# A helical minibinder against an Aeromonas Lar family protein

## The starting interface

The starting design was a 93-residue helical minibinder set against a Lar family restriction alleviation protein from Aeromonas. All structures and binding outcomes described here were computed, and none was measured experimentally.

Target sequence: MQHEPINHCPFCAGVGVAFTKDDQTGGPFNAAYLAASEDGVCVTAFVFCHECGAKGPPVEDEVYLAEQVPELEVEAVRLWNGRNADRR

Starting binder sequence: SRKAKVEEAAELLDFIMDEIGGVSEQAKQSIIEALRATRNPKFLQFLISNLNIFRAFLEREKKTGDAKAIQKVIDRINRAISILKILKAELEQ

Binder helix 2 ran from the target's His3 and Ile6, met by Gln26, along the strand bearing Val17 and Ala18, to Val15 and His50, met by Ala34. Helix 3 laid Phe43 and Phe46 on a hydrophobic patch around target Phe48, then followed the target's Gly27 to Tyr33 stretch. The binder's loops added hydrogen bonds to target Ala31, His50, Glu51 and Glu73.

## The centre of helix 2 and its flanks

The replacement I31L left predicted binding essentially unchanged, and the starting design remained the current lead. Ile31 had only grazed target Val17, Ala18 and Phe19, and leucine grazed Val17 alone. A few packing contacts elsewhere were lost at no evident cost.

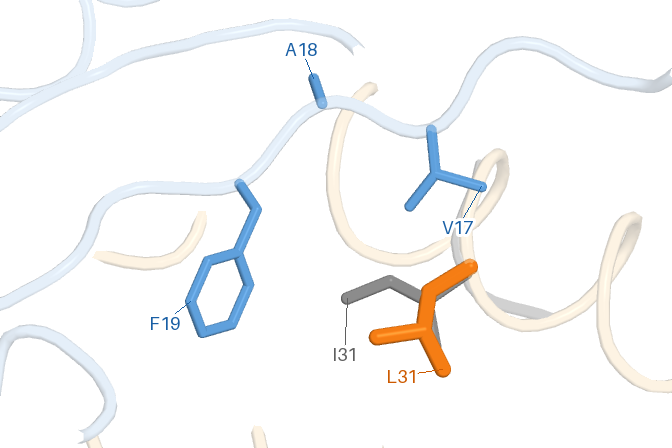
I31L beside target Val17, Ala18 and Phe19, with the old side chain in gray, the new one in orange and target residues in blue. Only one of the repeated predictions is pictured each time, with dashes for its possible hydrogen bonds; some don't hold up in repeat predictions, and the text doesn't count them.

Q26N+A34S+F57Y was a far poorer predicted binder and was dropped. In the current lead, Gln26 hydrogen-bonded to the backbone of target Glu4, Ala34 lay against Val15 and His50, and Phe57 covered Asn30, Ala32 and Tyr33. The variant could not be placed reliably on the target, and the loss could not be assigned to one replacement.

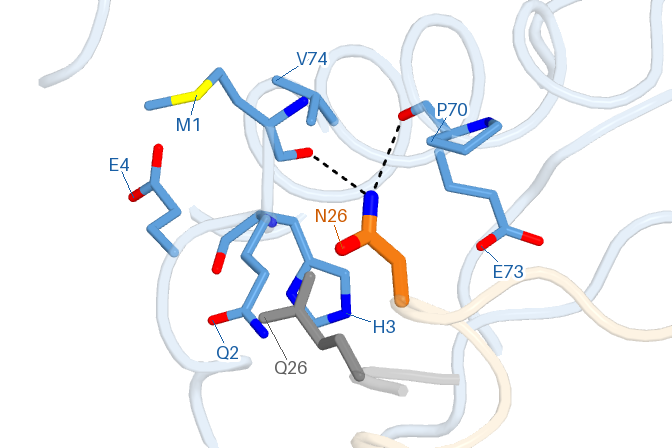
Q26N with target His3, Glu4 and Glu73.

A27S+I31L gave a better predicted binder and became the current lead. Ser27 kept alanine's packing against target Ala18 and added a hydrogen bond to its backbone, while Leu31 now rested on Val17. Because I31L alone had been neutral, the gain probably came from the serine, alone or together with the leucine. A small hydroxyl side chain can satisfy an exposed strand backbone without crowding it.

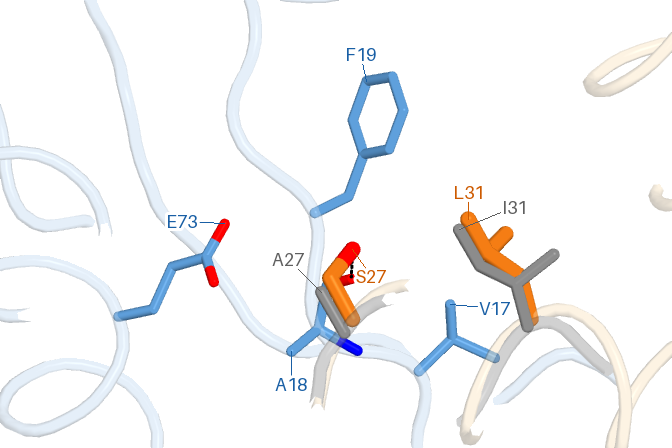
A27S+I31L with target Val17, Ala18, Phe19 and Glu73.

## Helix 3 and the connecting loops

S24R+F43K produced a much poorer predicted binder, with no dependable binding geometry. Ser24, in a loop, had hydrogen-bonded to target Glu73, and Phe43 had packed against Phe48 and His50. A charged lysine would be expected to suit that aromatic surface badly, although the bulky arginine may also have contributed.

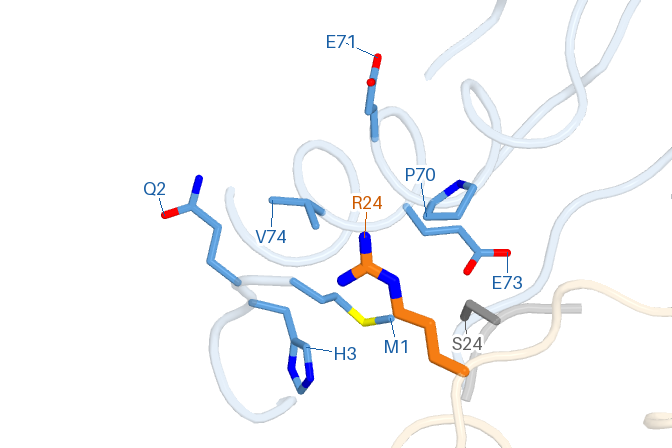
S24R, overlaid on the earlier design's pose, near target Pro70 and Glu73.

F46M alone made the design a far poorer predicted binder. Phe46 had sat against target Phe19 and Phe48, whereas the methionine variant found no convincing position on the target. Since methionine is also hydrophobic, the patch appeared to need the breadth and rigidity of a ring.

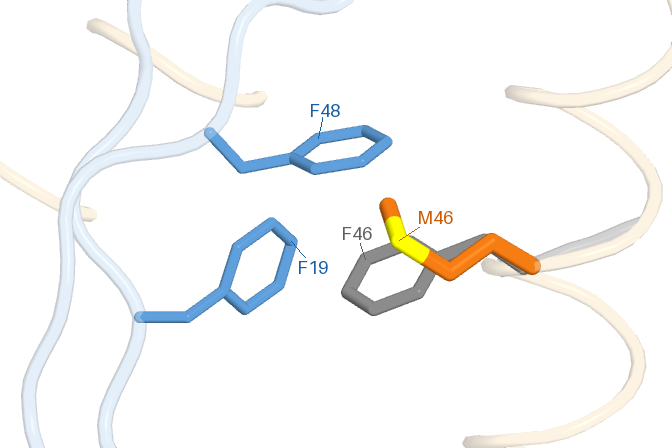
F46M with target Phe19 and Phe48.

The loop variant G21F+T38K was a far poorer predicted binder, and its placement was uncertain. Gly21 had formed a backbone hydrogen bond with target Ala31, and Thr38 had both packed against and hydrogen-bonded to His50. Losing either glycine's conformational freedom or threonine's compact fit could have been responsible. The current lead still carried only A27S+I31L.

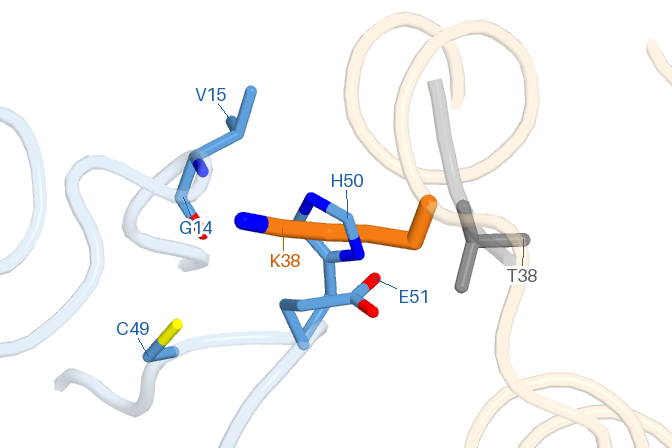
T38K, overlaid on the earlier design's pose, near target Val15, His50 and Glu51.

With I20M+V23N+R36K the design became a better predicted binder, and all three replacements were carried forward. Met20, in helix 1, preserved isoleucine's contacts with target Pro28, Asn30 and Ala31. Asn23 hydrogen-bonded to target Glu73 where valine had made no lasting contact, while position 36 in helix 2 engaged the target neither before nor after. The binder's Ser24 backbone also bonded to Glu73 and Ile53 reached Pro28, though Gly21 lost its bond to Ala31. Fuller pairing with the Glu73 carboxylate was a plausible cause, but no replacement was tested separately.

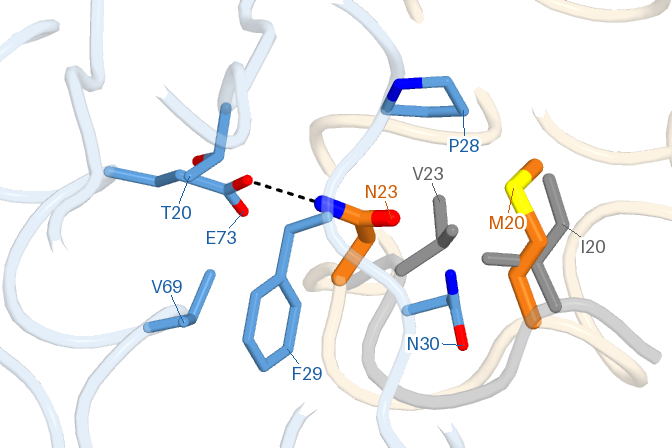
I20M+V23N with target Pro28, Asn30 and Glu73.

F57V yielded a better predicted binder, which took over as the current lead. Phe57 in helix 3 had touched target Asn30, Ala32 and Tyr33, and valine kept only Tyr33. Binder Ile53 gained packing against target Thr25, while Arg39 lost its backbone bond to Glu51. The smaller side chain may have let the helix settle more comfortably along the target loop.

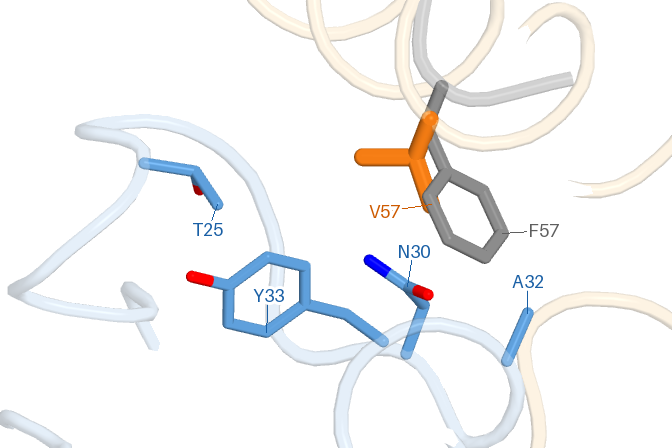
F57V with target Thr25, Asn30, Ala32 and Tyr33.

## Helix 2 from target His3 to His50

Q26I was a poorer predicted binder than the current lead and was not kept. Isoleucine retained packing against target His3 and Ile6 and added Val77, but gave up glutamine's hydrogen bonds to His3 and the Glu4 backbone. Extra hydrophobic contact apparently did not repay that loss.

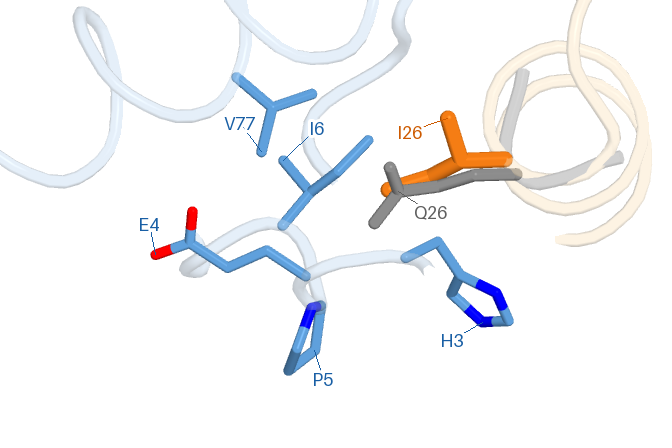
Q26I with target His3, Glu4, Ile6 and Val77.

A34M resulted in a much poorer predicted binder. Alanine's methyl group had fitted against target Val15 and His50, and with methionine no reliable complex emerged. The site probably lacked room for a long side chain.

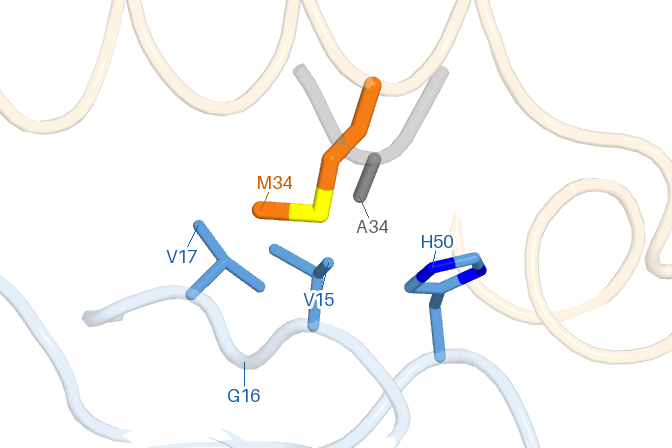
A34M with target Val15, Val17 and His50.

Q26I+S27Q+E33L proved a far poorer predicted binder. Ile26 again lacked glutamine's hydrogen bonds. Gln27 exchanged serine's bond to the target Ala18 backbone for one to the Thr20 backbone and spread onto Phe19 and Glu73. Leu33 touched target Val15 as glutamate had, and binder Val57 parted from Tyr33. The drop exceeded that of Q26I alone, suggesting a further cost from one or both of the other replacements.

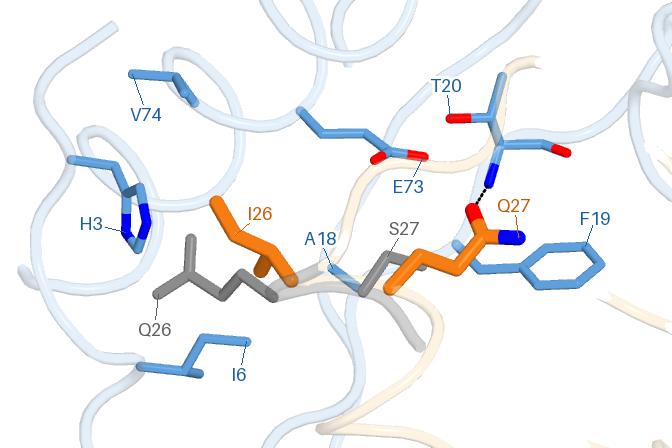
Q26I+S27Q with target His3, Ile6, Ala18 and Thr20.

A far poorer predicted binder also came from A34Y+F46Y+V57W, which could not be positioned with confidence. It enlarged the side chains facing target Val15 and His50, Phe19 and Phe48, and Tyr33, respectively. Crowding at position 34 would agree with A34M, but the three effects could not be separated.

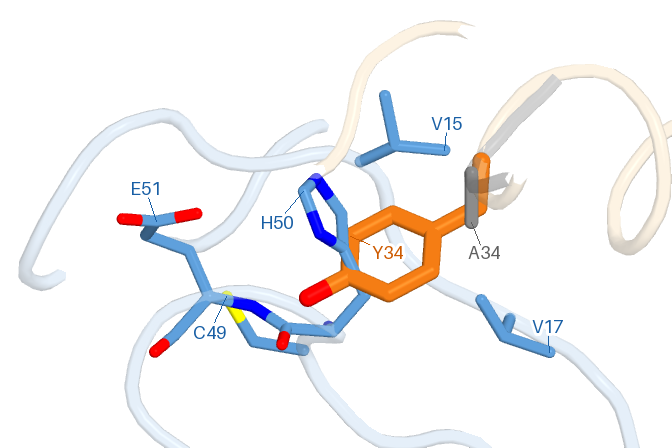
A34Y, overlaid on the earlier design's pose, near target Val15 and His50.

Q26S+T38S made for a much poorer predicted binder. Ser26 still bonded to target His3 but no longer reached Glu4 or Ile6, and Ser38 only brushed His50, to which threonine had been bonded. Binder Ser27 left target Ala18 and bonded to His3 and Glu73 instead. The shorter side chains may have allowed helix 2 to slip from the strand.

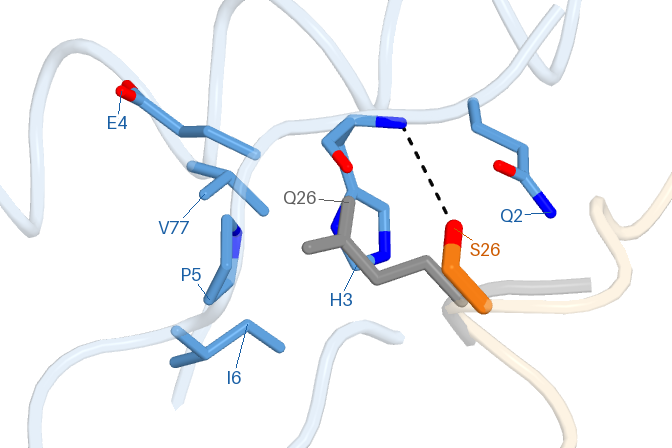
Q26S with target His3, Glu4 and Ile6.

S30W gave a poorer predicted binder. Tryptophan packed against target Ile6, Val17, Ala18 and Val77 in place of serine's hydrogen bond to the Ala18 backbone. Binder Gln26 and Ser27 also lost their bonds to the target backbone, so the large ring seemed to gain its packing at its neighbours' expense.

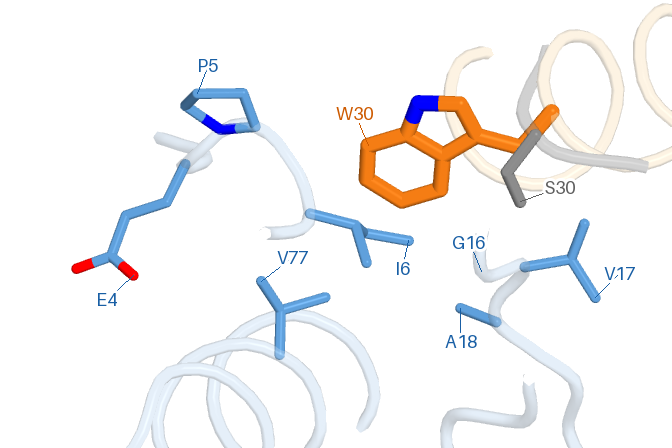
S30W with target Ile6, Val17, Ala18 and Val77.

With A37Y, at the end of helix 2, the design was a poorer predicted binder. Both side chains merely skimmed target Val15 and His50. Binder Gly21 and Arg39 regained their backbone bonds, while Ile53 lost target Thr25. These contacts did not clearly explain the result.

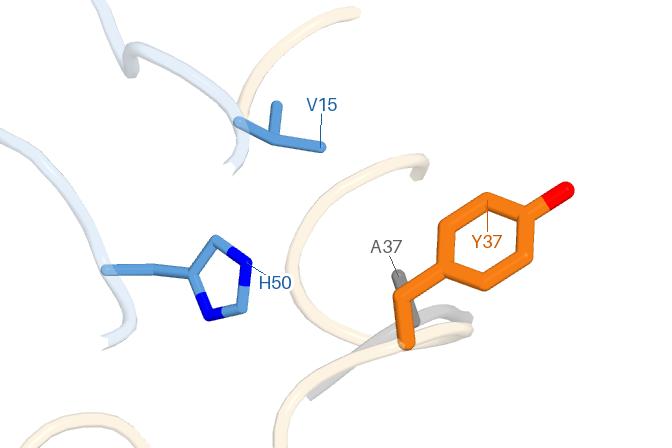
A37Y with target Val15 and His50.

Q26I+S30Q was a far poorer predicted binder. Ile26 touched only target His3, and Gln30 lay against Ile6 without serine's bond to Ala18. Binder Met20 and Ser24 also lost some of their contacts. Removing hydrogen bonds from successive helical turns probably compounded the penalty of Q26I.

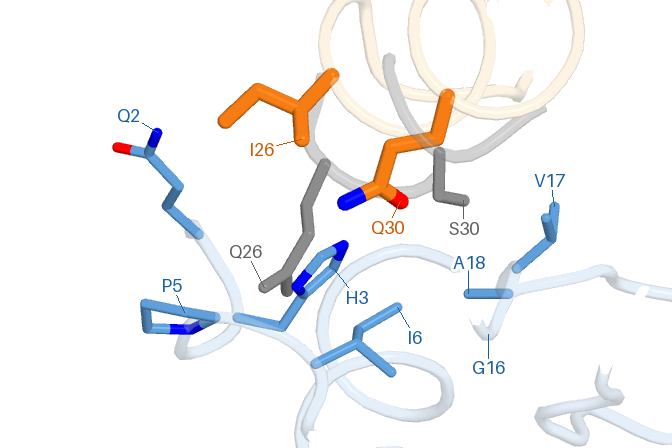
Q26I+S30Q with target His3, Ile6 and Ala18.

## The whole interface

The best design was the one reached with F57V, carrying I20M+V23N+A27S+I31L+R36K+F57V. It was a far better predicted binder than the starting design, and its interface was modelled with confidence.

Final binder sequence: SRKAKVEEAAELLDFIMDEMGGNSEQSKQSLIEALKATRNPKFLQFLISNLNIFRAVLEREKKTGDAKAIQKVIDRINRAISILKILKAELEQ

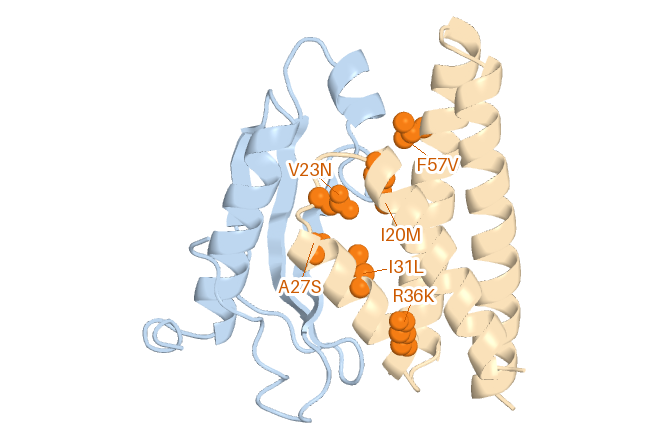
The final complex, with the target in pale blue, the binder in pale orange and side chains that differ from the start as orange spheres.

The predictions favored a polar face early in binder helix 2: Gln26 reaching target His3 and the Glu4 backbone, and small serines at 27 and 30 bonding to the Ala18 backbone. Further along, they favored compact Ala34 and Thr38 beside target His50, and phenylalanines at 43 and 46 on the Phe48 patch, with the most direct evidence for positions 34 and 46. At the edges, Ser24 held target Glu73, Met20 and Ile53 covered Pro28, and valine was preferred to phenylalanine at 57. The predictions disfavored added bulk at 30, 34 and 37, loss of the ring at 46, and trading hydrogen bonds to the target backbone for hydrophobic contact.